# Swaps in a minibinder against a DUF7668 protein

The target is a DUF7668 domain-containing protein from Gammaproteobacteria.

Target sequence: MIIEPRAVKDEESAHPIAGSWRPIFRDVVKAFAEDDFELSQVVPGVAPVDPSIASQNRAYVRNYGELLVELPEDTWATSCAQWMGQHWEVLVDLYIKGEGASDLVLTGHINELNGKPQFTVGLIYVP

Starting binder sequence: DFEEELREIIERYAREGNYSELKMQAHRLLTRVFDERAAEAGAEDDLDAELEIEDYVLEEFADELELLRAALRALRRR

The predicted pose of the binder on its target:
Amino acid sequence: MIIEPRAVKDEESAHPIAGSWRPIFRDVVKAFAEDDFELSQVVPGVAPVDPSIASQNRAYVRNYGELLVELPEDTWATSCAQWMGQHWEVLVDLYIKGEGASDLVLTGHINELNGKPQFTVGLIYVP
Amino acid sequence: DFEEELREIIERYAREGNYSELKMQAHRLLTRVFDERAAEAGAEDDLDAELEIEDYVLEEFADELELLRAALRALRRR
Repeated sequence: MIIEPRAVKDEESAHPIAGSWRPIFRDVVKAFAEDDFELSQVVPGVAPVDPSIASQNRAYVRNYGELLVELPEDTWATSCAQWMGQHWEVLVDLYIKGEGASDLVLTGHINELNGKPQFTVGLIYVP
Repeated sequence: DFEEELREIIERYAREGNYSELKMQAHRLLTRVFDERAAEAGAEDDLDAELEIEDYVLEEFADELELLRAALRALRRR
């Protein structure tokens, strides 16, 4: 019995990233790994990325000094979301070429629009 | 006070062995500080100014954030 995590509206604690949201994050990080921090090709489920956010994220990843890779399944064990009352704040752990997990976290929030998740890209940074 | 609050978050969630919660609560604290500093600077409607302020905050508390990063790494390897 494999149970895919569901989105949980619990203001008290963080929960695993909902299974239905995971393709959204994989698509976003794949684009970032290809140096497309603007998401110049439309990614379903993602709001347009603010150009200032895209520029900052590119600079921060470049200053980190390692190459991002597509999200591996391992990220779902540590990435999380917390319900804030009207949206979820999300943290997705990023991975780098050759060495696995990095200190970098993709942040942002998920809103429900017409019953479907929409991700707004936030900062990529090391907390 | 950010330093005190962050230390309390680290102590609680590192003791509990809860990587995801430690990271989320630290992120929420930082976000609150970012928002407070942007409001103090009158920068709420200027994203470029907000981003600069966020960089300053991360630099201001670099020592405390280094402790956070060490705690997160220790928990990730469990």

All structures and outcomes here come from computational prediction, not from measurement.

## Round 1: L51I

Leu51, in the binder's third helix, rests against target Ser52 and Ile53. With isoleucine, the design ranks about the same. Ile51 touches target Ser52 and Gln56, apparently trading one contact for a comparable one. The starting design stays.

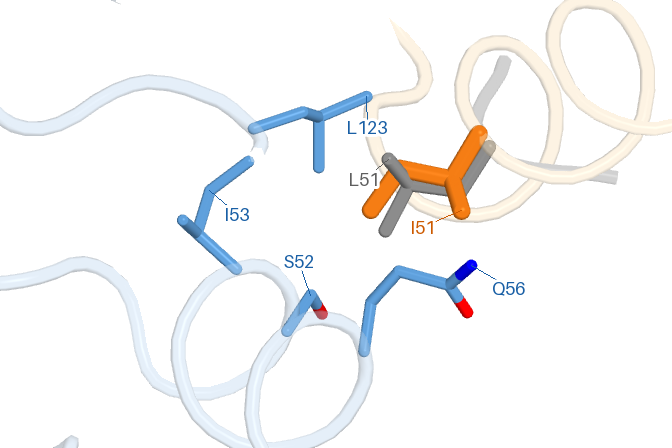
L51I, with the old side chain gray, the new one orange, and target Ser52, Ile53, Gln56 and Leu123 blue. These views use one predicted model apiece and draw its polar contacts as dashes; the text follows the consensus of the predictions, so the two can differ.

## Round 2: R28Q

Arg28, in the binder's second helix, hydrogen-bonds to target Gln82 and touches Met84. Glutamine leaves the ranking essentially unchanged and is not kept. It retains both partners, although binder Gln25 loses its bond to Gln82, so the positive charge seems dispensable.

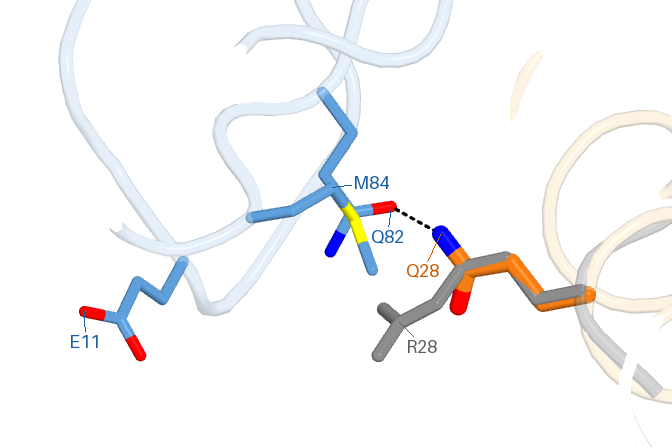
R28Q with target Glu11, Gln82 and Met84.

## Round 3: D48Q

Binder Asp48, in the third helix, hydrogen-bonds to target Ser52. The glutamine variant ranks level with the start and is set aside. Gln48 only grazes the serine, suggesting that the bond adds little.

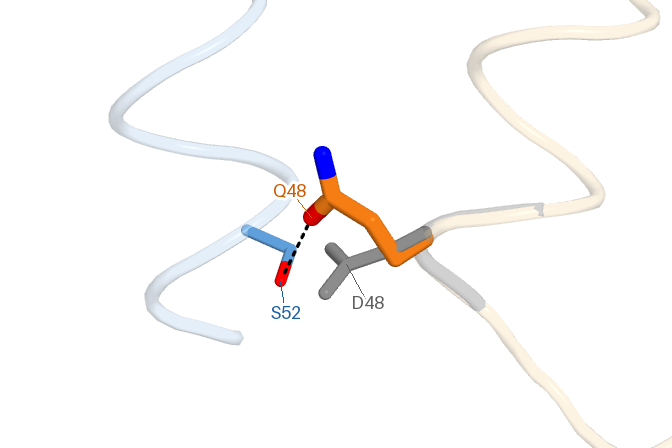
D48Q beside target Ser52.

## Round 4: L72R

Leu72, further along the binder's third helix, has no consistent contact with the target. With arginine, the design ranks better and becomes the best design so far.

Arg72 forms a salt bridge with target Asp93, hydrogen-bonds to the backbone of target Asp103 and Pro127, and lies against that proline. The gain probably comes from reach and charge together: a long side chain brings a positive, hydrogen-donating tip to an acidic patch that leucine cannot engage.

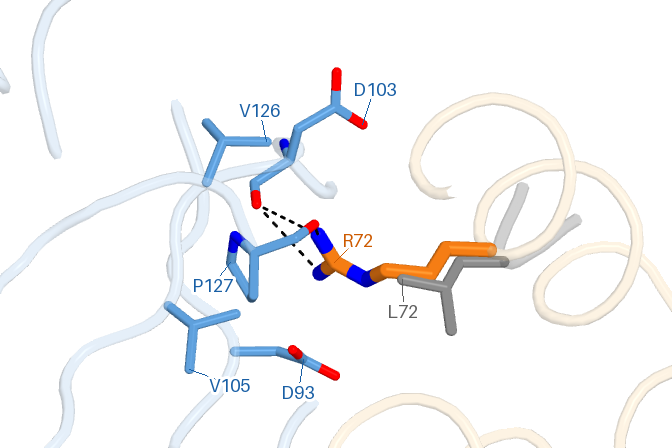
L72R with target Asp93, Asp103, Val105, Val126 and Pro127.

## Round 5: K23L

Binder Lys23, in the second helix, touches target Leu91, forms a salt bridge with Asp93 and now hydrogen-bonds to the Thr78 backbone. Swapping in leucine gives a design that ranks better, so the best design so far carries both L72R and K23L.

Leu23 gives up the polar contacts and nestles against target Leu91 and Val105. Binder Arg72 gains contact with target Asp103 while losing its bond to the Pro127 backbone. With Arg72 already pairing with Asp93, lysine's charge may be redundant, and a nonpolar side chain likely suits the neighboring hydrophobic surface better.

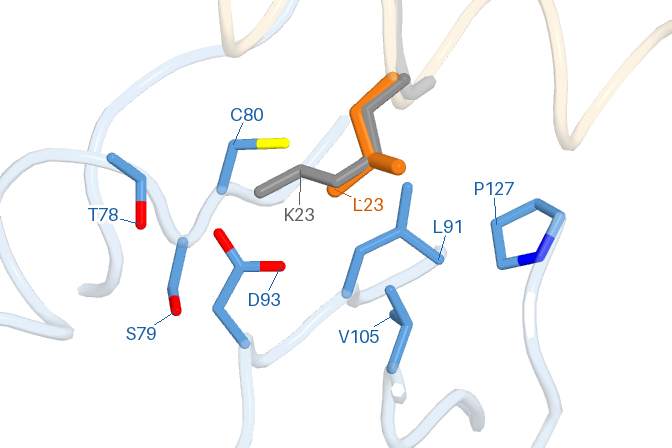
K23L with target Thr78, Leu91, Asp93 and Val105.

## Round 6: R72V

Valine replaces binder Arg72, which engages target Asp93, Asp103 and Pro127. The design ranks far worse, and arginine stays. Val72 makes no lasting target contact, and binder Leu30 loses touch with Pro127. Short and uncharged, valine presumably cannot stand in for the salt bridge or the backbone hydrogen bond.

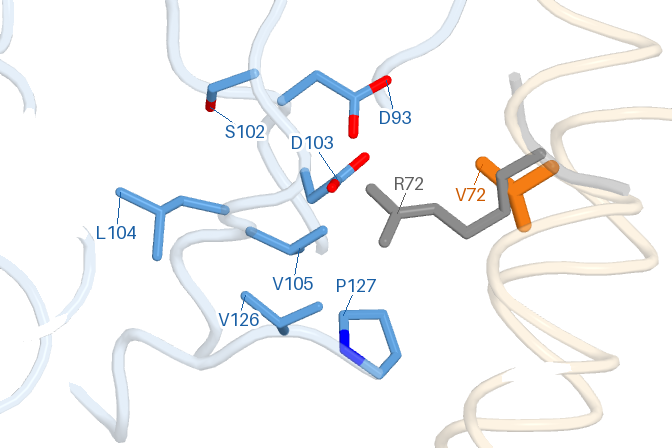
R72V near target Asp93, Asp103 and Pro127.

## Round 7: S20R

Binder Ser20, in the second helix, hydrogen-bonds to the target's Thr78 backbone and touches Cys80. Arginine makes no clear difference to the ranking and is not adopted. It contacts target Pro16 and Cys80 and bonds to the backbone of Trp76, Ala77 and Ser79. The cost of immobilizing a long, charged side chain may offset these new contacts.

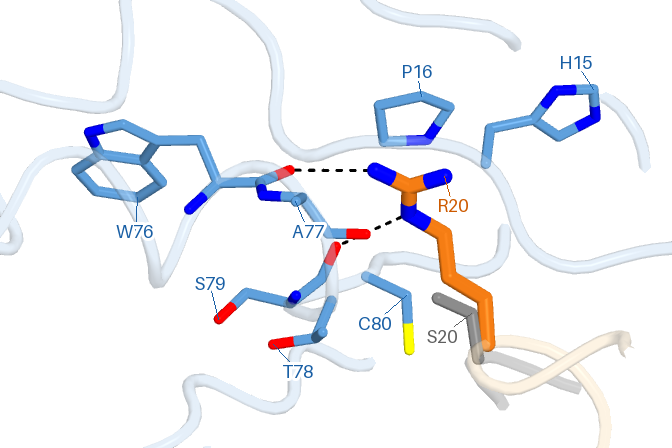
S20R with target Pro16 and the stretch from Trp76 to Cys80.

## Round 8: E21Q

Binder Glu21, in the second helix, meets a target loop, touching Ser13 and hydrogen-bonding to the Ala14 backbone. Glutamine ranks about equally, so glutamate remains. Gln21 preserves both contacts, which apparently do not need a negative charge.

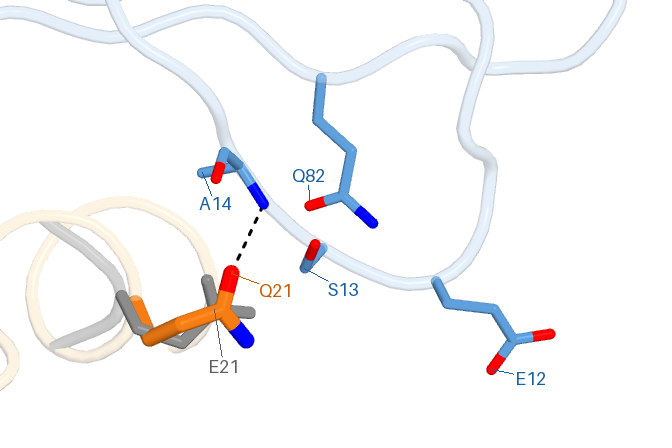
E21Q with target Glu12, Ser13, Ala14 and Gln82.

## Round 9: E66A

Binder Glu66, in the third helix, has no regular partner on the target. The ranking holds steady with alanine, and the swap is dropped. Ala66 also lacks a partner, as expected for a position outside the interface.

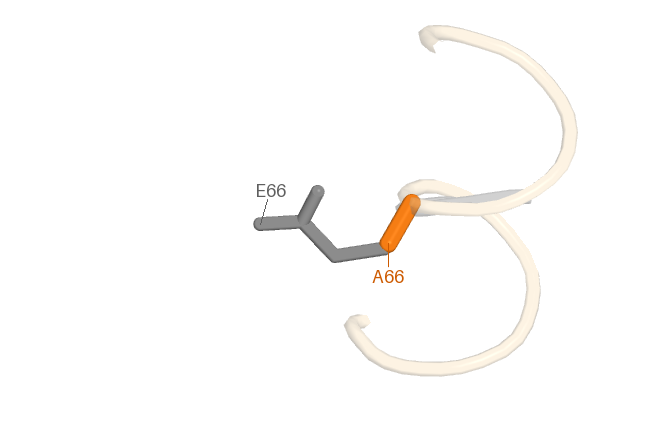
E66A, with no target residue near enough to draw.

## Round 10: D55N

Binder Asp55, in the third helix, hydrogen-bonds to target Gln56. The asparagine variant ranks alongside the best design so far without replacing it. Asn55 keeps the bond, so a neutral group of similar size seems to serve equally well.

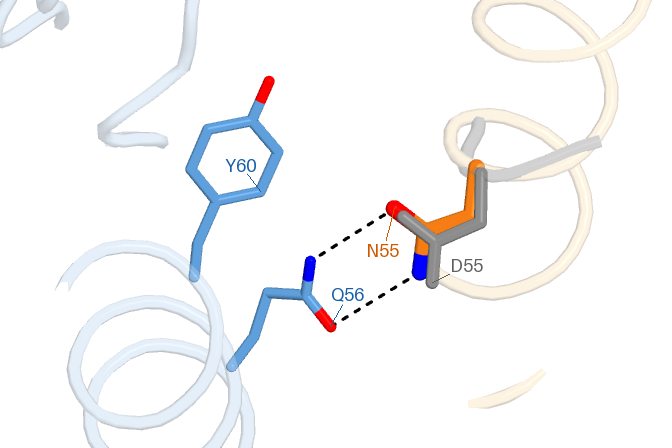
D55N with target Gln56 and Tyr60.

## Round 11: R72Y

Tyrosine takes the place of binder Arg72, the partner of target Asp93, Asp103 and Pro127. The result ranks far worse and is discarded. Tyr72 still lies against Pro127, but the salt bridge and backbone bond are gone. Bulk alone appears to be a poor substitute for arginine's charged tip.

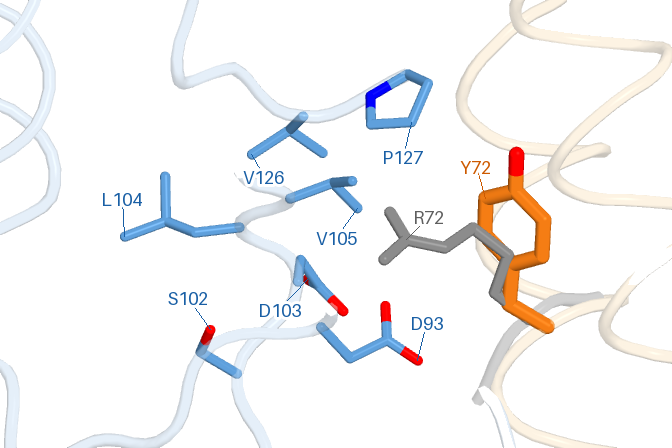
R72Y with target Asp93, Asp103 and Pro127.

## Round 12: L51I

In the best design so far, binder Leu51 touches target Ser52 and Gln56. Isoleucine again ranks about the same, and leucine stays. Ile51 contacts target Gln56 and Leu123, while binder Asp55 loses its bond to Gln56. This patch seems to accept either hydrophobic shape.

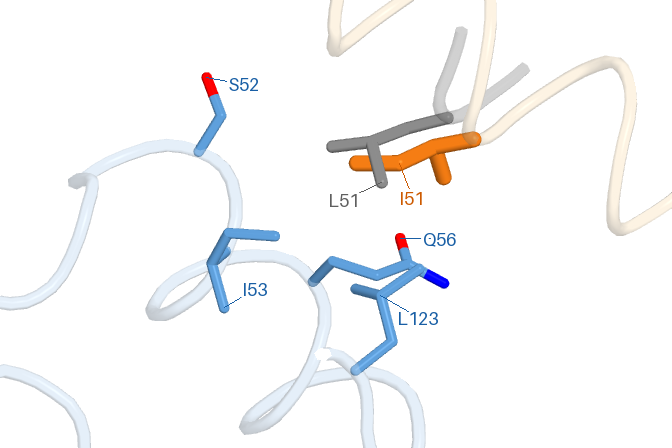
L51I with target Ser52, Ile53, Gln56 and Leu123.

## Round 13: E21N

Binder Glu21, which contacts target Ser13 and the Ala14 backbone, becomes the shorter, neutral asparagine. The ranking hardly moves, and the swap is not kept. Asn21 retains both contacts and also rests against Ala14, suggesting that the loop tolerates different side-chain lengths.

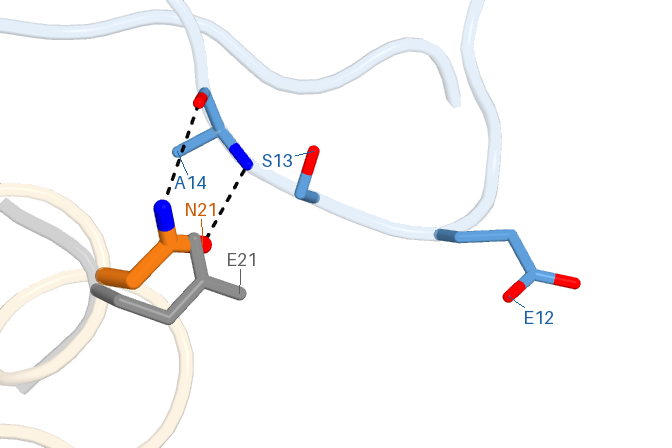
E21N beside target Glu12, Ser13 and Ala14.

## Round 14: L30S

Binder Leu30, in the second helix, lies against target Tyr125 and Pro127. With serine the design ranks worse, so leucine is retained.

Ser30 only brushes Tyr125, and a small polar side chain probably leaves these rings poorly covered. In the third helix, binder Leu47 loses target Asp50, and binder Asp48 and Leu51 lose target Ser52. Leu30 may therefore also help seat the neighboring helix.

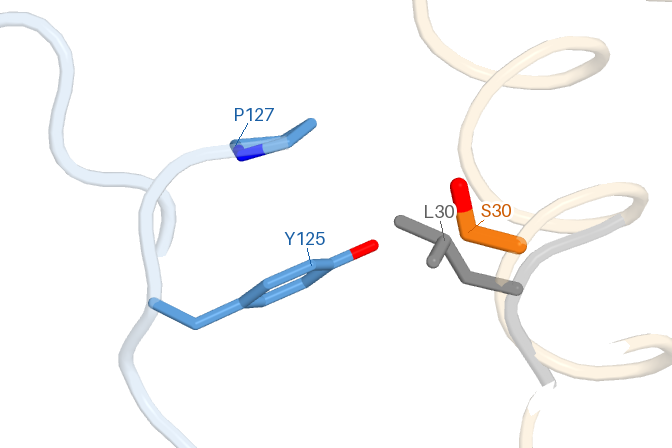
L30S with target Tyr125 and Pro127.

## Round 15: E21D

Aspartate shortens binder Glu21, the partner of target Ser13 and Ala14, while preserving its charge. The two versions rank about equally, and Glu21 stays. Asp21 makes the same contacts, including the backbone bond, so the extra length seems unnecessary.

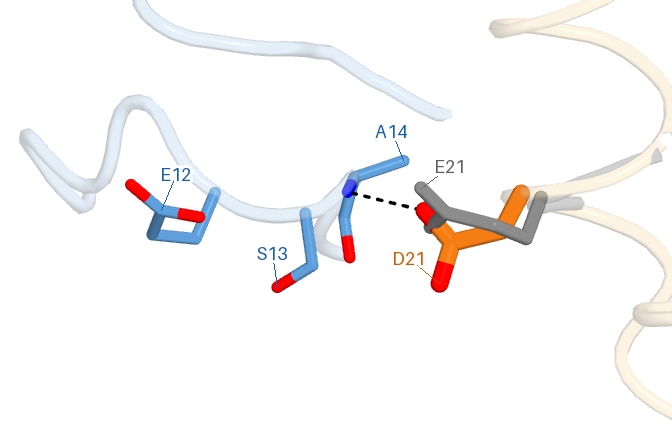
E21D with target Glu12, Ser13 and Ala14.

## Round 16: R28Q

Binder Arg28 still bonds to target Gln82 and touches Met84. Once more, glutamine brings no real change in rank and is not carried forward. Gln28 keeps the hydrogen bond but this time loses Met84, implying that the methionine contact matters little.

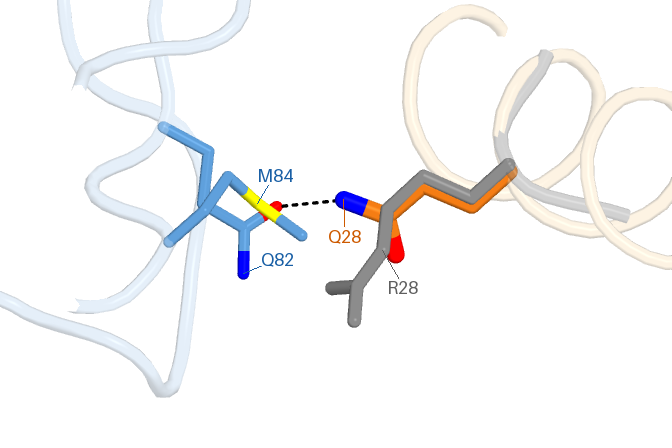
R28Q beside target Gln82 and Met84.

## Round 17: R72I

Binder Arg72, with its links to target Asp93, Asp103 and Pro127, is swapped for isoleucine. This ranks worse, and arginine remains. Ile72 has no persistent target contact, again pointing to the lost polar interactions. Binder Leu65 and Arg69 pick up contacts with target Pro127, which may cushion the loss.

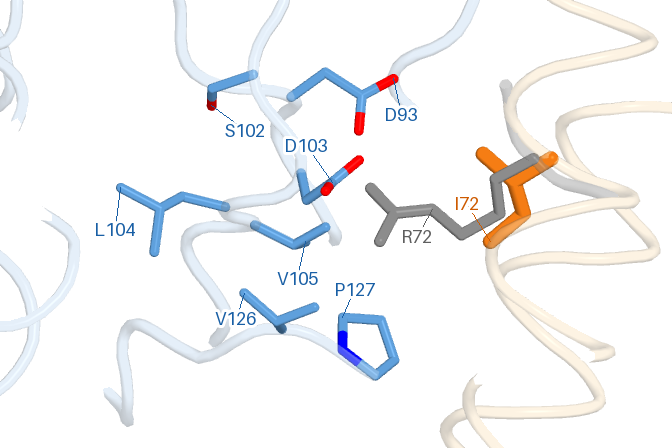
R72I near target Asp93, Asp103 and Pro127.

## Round 18: E21S

Serine replaces binder Glu21 at its contact with target Ser13 and Ala14. The design ranks on a par with the best design so far, which stands. Ser21 no longer engages the loop reliably, so the contacts preserved by the other swaps here probably contribute little.

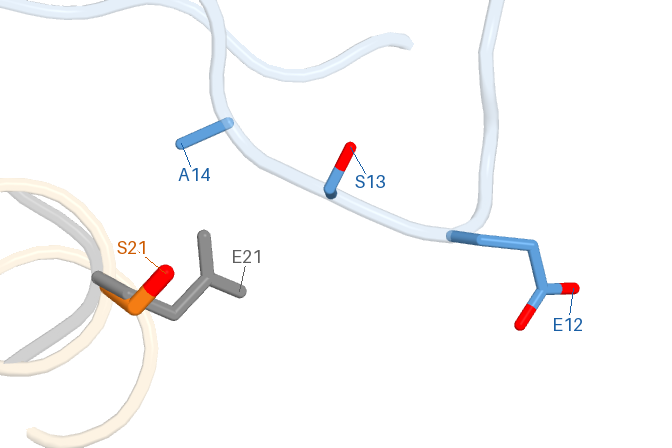
E21S with target Glu12, Ser13 and Ala14.

## Round 19: D55K

Lysine reverses the charge of binder Asp55, which hydrogen-bonds to target Gln56. The ranking is much the same, and aspartate is kept. Lys55 finds no stable partner, suggesting that neither the bond nor the charge is important here.

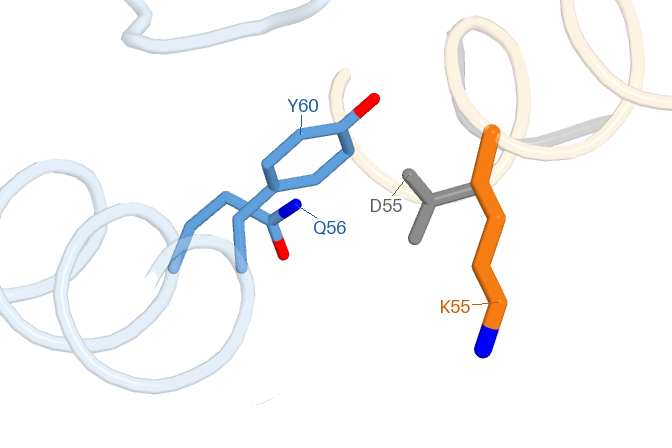
D55K beside target Gln56 and Tyr60.

## The final design: K23L and L72R

The best design overall carries L72R and K23L. It ranks far better than the start, and its interface is predicted with confidence.

Final binder sequence: DFEEELREIIERYAREGNYSELLMQAHRLLTRVFDERAAEAGAEDDLDAELEIEDYVLEEFADELELLRAARRALRRR

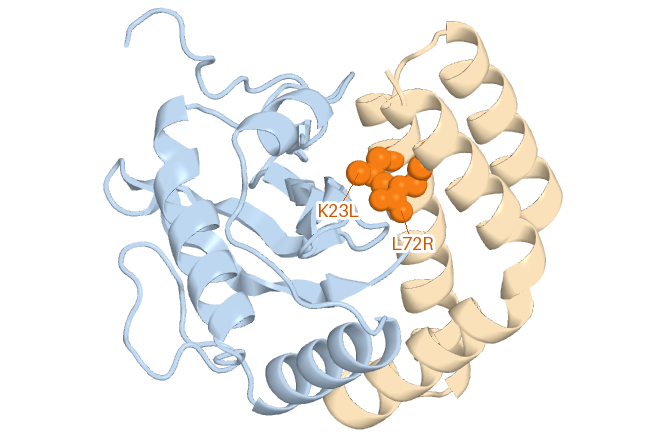
The final complex, with the target pale blue, the binder pale orange, and the changed binder side chains Leu23 and Arg72 as orange spheres.

## What this target wants from a binder

The predictions favor arginine at binder position 72, reaching target Asp93 and the Asp103 backbone. Leucine, isoleucine, valine and tyrosine all rank worse there, the last two by a wide margin. With Arg72 present, they favor leucine over lysine at position 23, against target Leu91 and Val105. Position 30 likewise favors hydrophobic leucine over serine, against target Tyr125 and Pro127.

Other binder residues also form part of the modelled interface. Tyr19 bonds to target Asp93, Met24 covers a patch including target Cys80 and Leu91, His27 bonds to target Glu89 and Tyr125, and Arg73 and Arg76 pair with target Asp103. None is swapped, so their importance is untested.

Binder positions 20, 21, 28, 48, 51, 55 and 66 tolerate the swaps tried without gaining from them. For predicted binding, the changes to avoid are removing the long, positive side chain at 72, restoring lysine at 23, and putting a small polar residue at 30.